# A nanobody against shikimate kinase

The target is shikimate kinase from the Microgenomates group.

Target sequence: MNIVLIGMRGAGKTTVAKLLSKKLQKEVLETDDFIAKKAGMTIAEIVLMKGWDYFRDVETEVIADISKKDNVIISCGGGVVIRPKNIDLLKQNGKIFWLQVSVATLLNRIGHDQNRPSLTGKPQKEDMEETLKKRYTLYKNASNVSIDTEKLTKKEVAQKIIDSLWK

Starting nanobody, numbered sequentially rather than by an antibody scheme: QVQLVETGGGSVQAGDSLTLSCAASERISRFSVMGWYRQVPGKEREPVAALDIRDGSTNYADSVEGRFTISRDNAKNTMYLRMSSLKPEDTAVYYCAALNIIDSDPSTAYWGQGTQVTVSS

Predicted structure:
Amino acid sequence: MNIVLIGMRGAGKTTVAKLLSKKLQKEVLETDDFIAKKAGMTIAEIVLMKGWDYFRDVETEVIADISKKDNVIISCGGGVVIRPKNIDLLKQNGKIFWLQVSVATLLNRIGHDQNRPSLTGKPQKEDMEETLKKRYTLYKNASNVSIDTEKLTKKEVAQKIIDSLWK
Amino acid sequence: QVQLVETGGGSVQAGDSLTLSCAASERISRFSVMGWYRQVPGKEREPVAALDIRDGSTNYADSVEGRFTISRDNAKNTMYLRMSSLKPEDTAVYYCAALNIIDSDPSTAYWGQGTQVTVSS
């Protein structure tokens, strides 16, 4: 059975996946890395040069391939939930964990990677709030388990996932 | 409000070089990706070149690869398209664009008003 991590960019999926990998001795598969490799360009380049429909098509192809594996940790892009087929494929041999986090925390984690604009830059904050608002129900419906990560360390999040596996 | 202004268009002969500039009203570091599109009258806009703002990687349409170079100057908030070995087929209105990609969902795309490039044989 695969462990599948979903949630907004900046929710800690990559860090938690690495902690799970070390503790459970399972390989981590980052879906965005496979998308970029398959397309031969960065995600941002794909979107500008090929558009969102192309990106979603490649994402679904990657999910179809990766979901056939067993005993791996799959760290998904934040938009994986947009196409229901992706979730259907992932659930065939996987348990889906939603890493919940507030917009304020996401902005702190993502915004520090950019020199400017500041967090008061209207389009970035408002865009993230609108994106999470659209996706909240999708993440909730897609997940088997929801973990509120807001007041947890990444190690505590990983341990909650492990505890959920053993029930 | 983000504004993008293209300059540097004009009329040249086949084989010449031309450099387009795209000045942004804000720091370009706020965007995920910037790039150039072009449009021939009666046809859809087509992508020409992309610059990933975060890691500096570039990608080009097959028709311009090896002839065009996209670059930036963060201090001037300006992106460039250096076009060499120009062909009559490169005649178009060139638009710069900037996108913020928030977690695999576009929120806003910003476009310039365009600058004409005309290449005579």
């Amino acid at each position: 059975m695969n462990i599948v991590l979903i949630g907004m960019r900046g929710a800690g999926k990559t860090t938690v996946a690495k902690l799970l990998s070390k503790k459970l001795q399972k390989e981590v598969l980052e879906t965005d890395d496979f998308i970029a490799k398959k397309a031969g360009m960065t995600i941002a380049e794909i979107v500008l040069m090929k558009g969102w429909d192309y990106f979603r098509d490649v994402e679904t192809e990657v999910i179809a391939d990766i979901s056939k594996k067993d005993n791996v940790i799959i760290s998904c892009g934040g938009g994986v939930v947009i196409r229901p087929k992706n979730i259907d494929l992932l659930k065939q041999n996987g348990k889906i964990f939603w890493l919940q986090v507030s917009v304020a925390t996401l902005l702190n984690r993502i915004g520090h990677d950019q020199n400017r604009p500041s967090l008061t830059g209207k389009p970035q904050k408002e865009d993230m709030e609108e994106t999470l608002k659209k996706r909240y129900t999708l993440y909730k419906n897609a997940s088997n388990v929801s973990i509120d990560t807001e007041k947890l360390t990444k190690k505590e999040v990983a341990q909650k996932i492990i505890d959920s596996l053993w029930k | 409000q983000v504004q993008l202004v293209e300059t540097g268009g004009g009329s040249v002969q086949a084989g010449d070089s031309l450099t387009l500039s795209c000045a942004a009203s804000e720091r370009i570091s706020r965007f995920s990706v910037m790039g150039w599109y072009r449009q021939v009258p009666g046809k859809e806009r087509e992508p020409v070149a992309a610059l990933d703002i975060r890691d500096g990687s570039t990608n080009y349409a097959d028709s311009v690869e090896g002839r065009f170079t996209i670059s930036r100057d963060n201090a001037k908030n300006t992106m460039y398209l250096r076009m060499s070995s120009l062909k009559p087929e490169d005649t178009a209105v060139y638009y710069c664009a900037a996108l913020n990609i928030i977690d695999s969902d576009p929120s806003t795309a910003y476009w310039g008003q365009g600058t004409q490039v005309t290449v005579s044989s």

All structures and effects on binding described here are computed, not measured.

## CDR1, CDR2 and the flanks of CDR3

Is the nanobody variant G35->H with I101->V worse at binding than the starting design?

Prediction: Yes, far worse. I101 originally rests against target A44, V47 and W52, while G35 grazes target L48. The variant cannot be placed reliably, so lost nonpolar contact and crowding by histidine are only possible causes. The starting design remains the current lead.

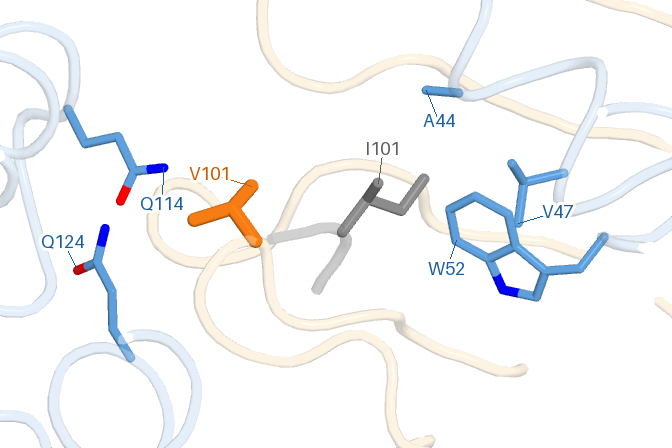
I101->V overlaid on the earlier pose, with the old side chain gray, the new one orange and target residues, including A44, V47 and W52, blue. Here and below, any dashes link polar atoms that lie close in one sampled model; a bond that most other predictions lack is treated as absent in the text.

Only variants that improve predicted binding fit the budget. Does T58->V with S107->I qualify?

Prediction: It doesn't; binding goes down. Position 58 keeps its hydrogen bond to target E45, made through the backbone. Position 107 loses contact with target D127, and target R135 loses its salt bridge to binder D103 and its hydrogen bond to binder S104, which may explain the decline.

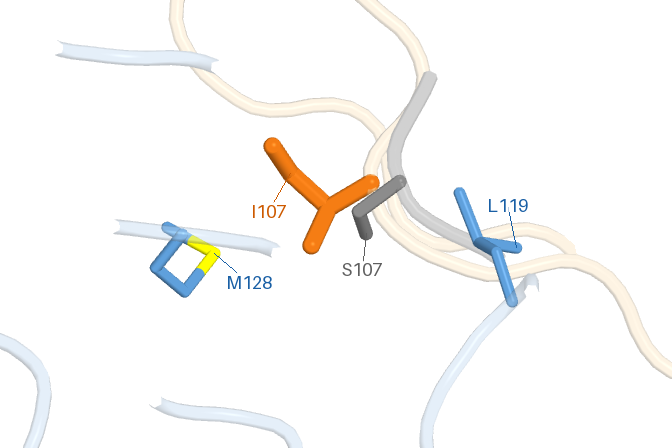
S107->I with target L119 and M128, the old binder overlaid on the new pose.

Is R30->H with L99->Y likely to gain or lose affinity?

Prediction: Likely to lose a great deal. R30 lies against target P117 and P123, whereas histidine only brushes target Q124. Tyrosine retains leucine's contact with target L48. Binder S104 gains a hydrogen bond to target D32 but loses that to R135, and binder A50 leaves target E45. Either mutation could be responsible.

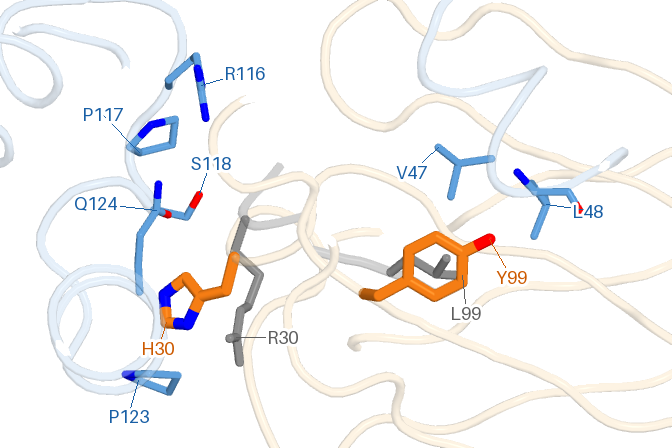
R30->H and L99->Y with target L48, P117, P123 and Q124.

Does N59->M with S107->E bind worse than the current lead?

Prediction: Yes, much worse. N59 sits against target M41, E45 and M49, and S107 against target D127. Glutamate might repel that aspartate, but the variant has no dependable pose in which to check this.

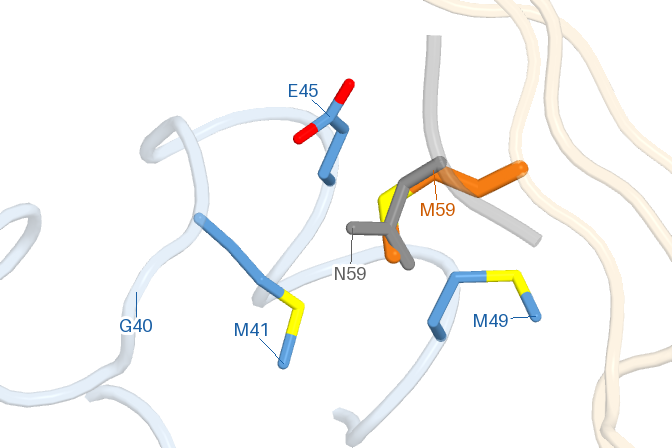
N59->M with target M41, E45 and M49.

Does P106->S with S107->P earn a place in a budget reserved for predicted gains?

Prediction: It doesn't; binding is flat. Serine at 106 gives up the contact with target W52, and the new proline at 107 takes it over, leaving target D127. One proline plausibly substitutes for the other against the aromatic ring. The current lead stays.

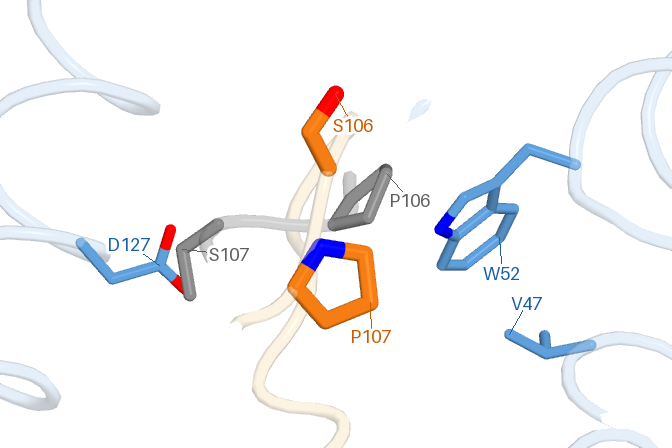
P106->S and S107->P with target V47, W52 and D127.

## Around the target's E45 helix and R135

Should A50->I with D105->W gain or lose affinity?

Prediction: It should lose heavily. Tryptophan trades salt bridges with target K134 and R135 for broad contact around target G78, I82 and Y139. The pose shifts, and binder positions 50, 58 and 59 all lose their hold on target E45. The new contacts apparently cannot repay these losses.

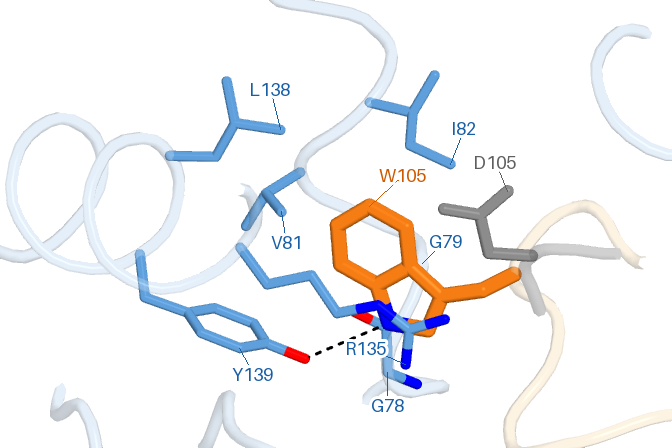
D105->W with target G78, I82, R135 and Y139.

Is A50->W with D52->L a weaker binder than the current lead?

Prediction: Yes, far weaker. The small A50 fits against target E45, L48 and M49, and D52 hydrogen-bonds to target T42. No trustworthy pose emerges, but tryptophan may be too bulky here, and leucine's side chain cannot form that bond.

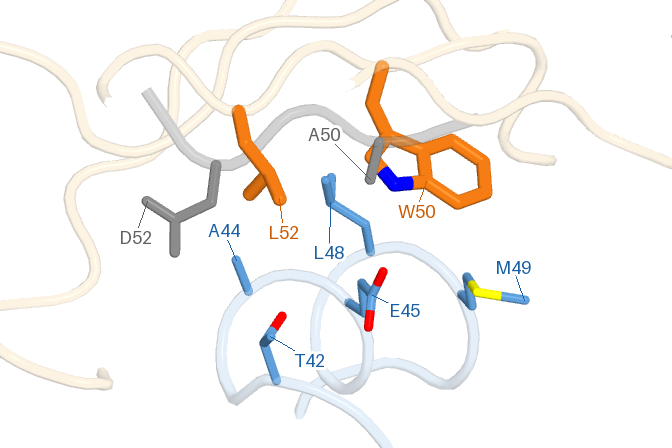
A50->W and D52->L with target T42, E45, L48 and M49.

If only better predicted binders are funded, does N59->G with I102->T qualify?

Prediction: No; binding falls sharply. Glycine removes the side chain lying against target M41, E45 and M49, and threonine offers less nonpolar surface where isoleucine meets target D127 and M128. Lost packing is a reasonable guess, though the variant's placement is uncertain.

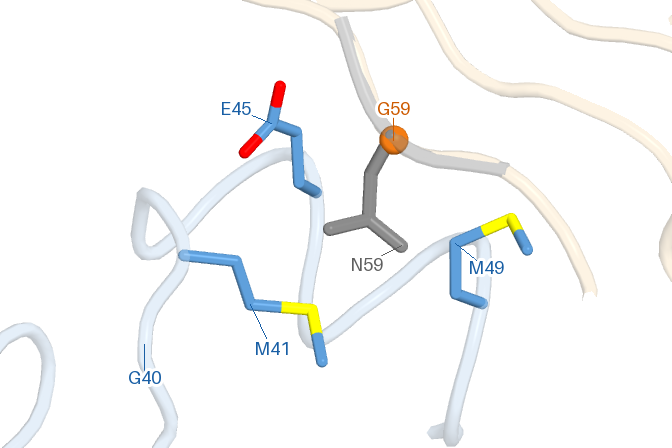
N59->G overlaid on the earlier pose, with target M41, E45 and M49.

Which way is affinity likely to move with R30->L and S32->H?

Prediction: Down. Leucine gives up arginine's contacts with target P117 and P123 and only skims L119. Position 32 remains marginal, grazing target A44 and now R9. Histidine seems to add too little to compensate.

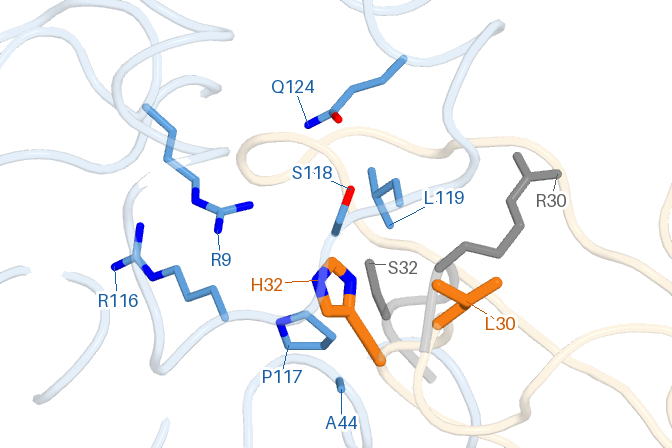
R30->L and S32->H with target R9, A44, P117 and L119.

Is I102->F with D105->S worse at binding than the current lead?

Prediction: No, it's better, and it becomes the current lead. Phenylalanine keeps target M128 and exchanges D127 for M8 and T131; aromatic rings generally pack well against methionine. Serine replaces the salt bridges to target K134 and R135 with a hydrogen bond to R135. The contributions of the two mutations cannot be separated.

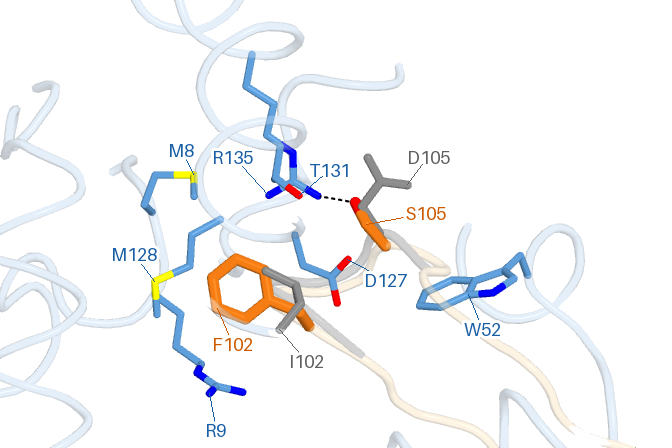
I102->F and D105->S with target M8, M128, T131 and R135.

With money only for predicted improvements, is R30->G with A50->R worth making?

Prediction: No; binding drops steeply. R30 now only grazes target P123, while A50 still nestles against target E45, L48 and M49. The variant has no reliable pose. Arginine may overcrowd position 50, consistent with the isoleucine and tryptophan variants, although each carries a second mutation.

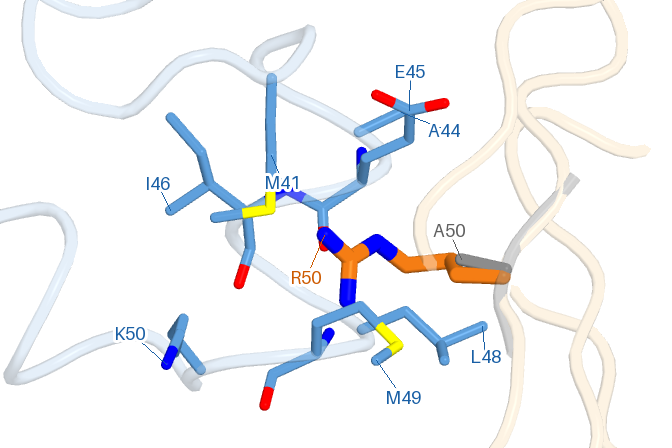
A50->R overlaid on the earlier pose, with target E45, L48 and M49.

## The CDR3 tip and the edges of the site

Is F102->I with S104->N likely to gain or lose affinity?

Prediction: Likely neither; affinity probably holds, and the current lead stays. Isoleucine returns to target D127 and M128, giving up M8 and T131. Asparagine keeps serine's contacts with target F55 and R56 and adds a hydrogen bond to D32. A loss and a gain may cancel.

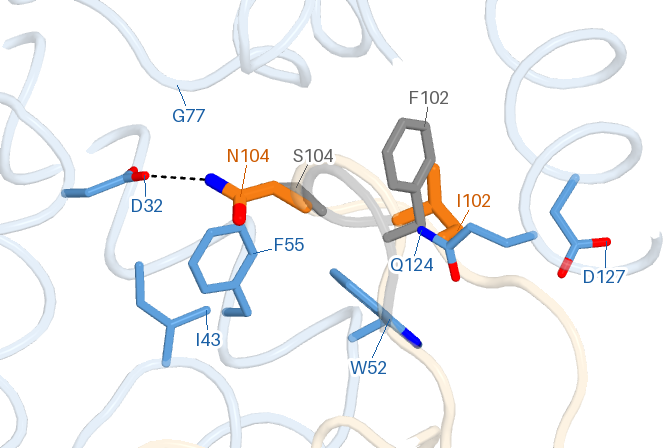
F102->I and S104->N with target D32, F55 and D127.

Does F102->L with D103->N bind less well than the current lead?

Prediction: Yes, it binds worse. Leucine retains only target M128. Asparagine keeps the hydrogen bonds to target R9 and R135 but loses contact with G78 and, being neutral, the salt bridge to R135. Reduced packing, lost charge or both could matter.

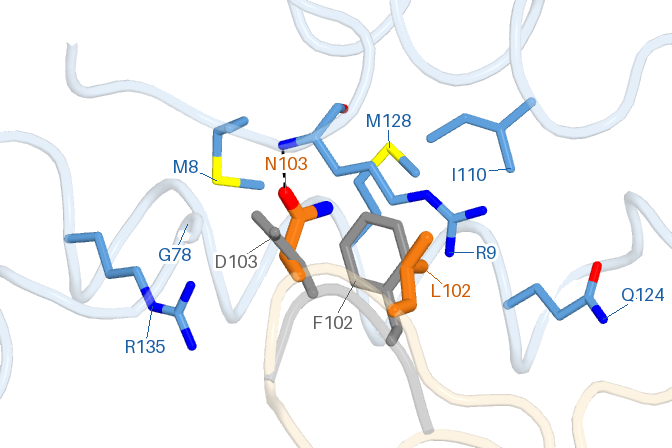
F102->L and D103->N with target M8, R9, M128 and R135.

Does D55->R with D103->N make the cut when only predicted gains count?

Prediction: It does; binding goes up, giving a new current lead. Arginine settles against target T42, which aspartate only grazes. In a shifted pose, N103 keeps target M8 and R9 but trades G78 and R135 for M128 and T131. Binder F102 loses its earlier contacts, while binder D52, N59 and I101 gain target A44, M49 and I43, respectively. Closer CDR2 packing may outweigh the lost salt bridge, but neither mutation is tested alone.

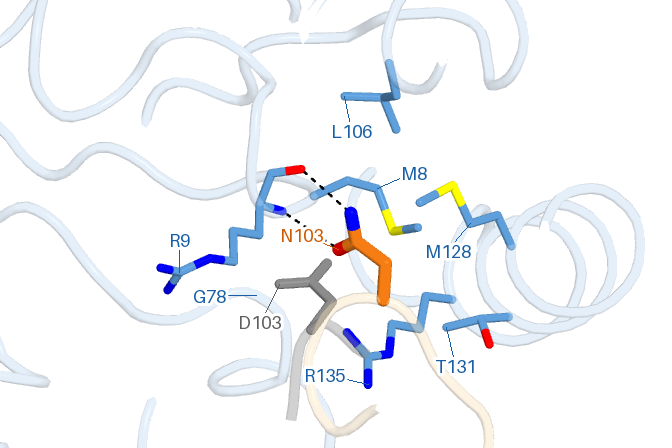
D103->N with target M8, R9, M128, T131 and R135.

Should S104->N with A109->D raise or lower affinity?

Prediction: It should raise it, and both mutations are kept. S104 hydrogen-bonds to target D127, whereas asparagine bonds to target D32, lies against F55 and reaches R56 through its own backbone. The pose shifts, returning binder F102 to target M8 and M128. Position 109 makes no lasting contact before or after, so the contacts don't reveal its role.

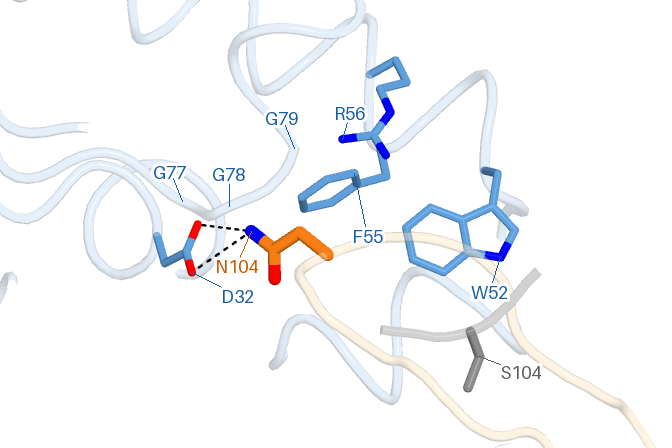
S104->N with target D32, F55 and R56, the old binder overlaid on the new pose.

## The whole interface

This last variant is the best overall and is predicted to bind far better than the start. It carries D55->R, I102->F, D103->N, S104->N, D105->S and A109->D.

Final sequence: QVQLVETGGGSVQAGDSLTLSCAASERISRFSVMGWYRQVPGKEREPVAALDIRRGSTNYADSVEGRFTISRDNAKNTMYLRMSSLKPEDTAVYYCAALNIFNNSPSTDYWGQGTQVTVSS

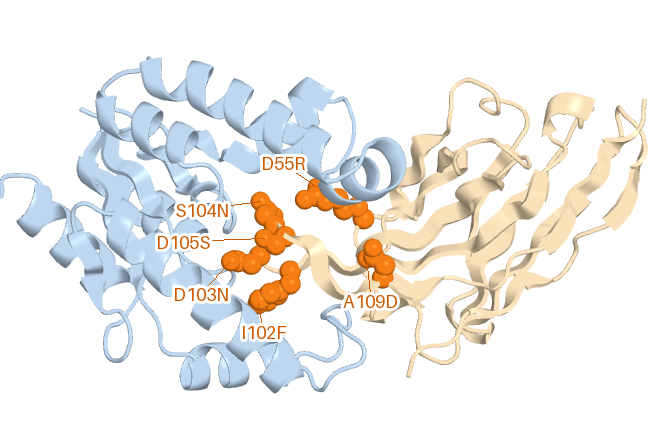
The final complex, with the target pale blue, the binder pale orange and side chains that differ from the start as orange spheres.

The predictions favor a close, largely nonpolar fit against target A44, V47, L48, M49 and W52, supplied by binder V33, Y37, P47, A50, L99, I101 and a proline at 106 or 107. Beside this patch, binder D52 hydrogen-bonds to target T42, binder S57 and the T58 backbone bond to target E45, and binder R55 and N59 add packing.

At the CDR3 tip, they favor an aromatic residue at 102 against target M8 and M128, followed by compact, neutral hydrogen-bonding residues: N103 for target R9, G78 and Y139, N104 for target D32, and S105 for target R56 and R135. The original salt bridges appear dispensable in this combination.

With the caution that every mutation comes paired with another, the predictions argue against enlarging binder A50, replacing R30, D52 or N59, trimming I101, or putting tryptophan at 105.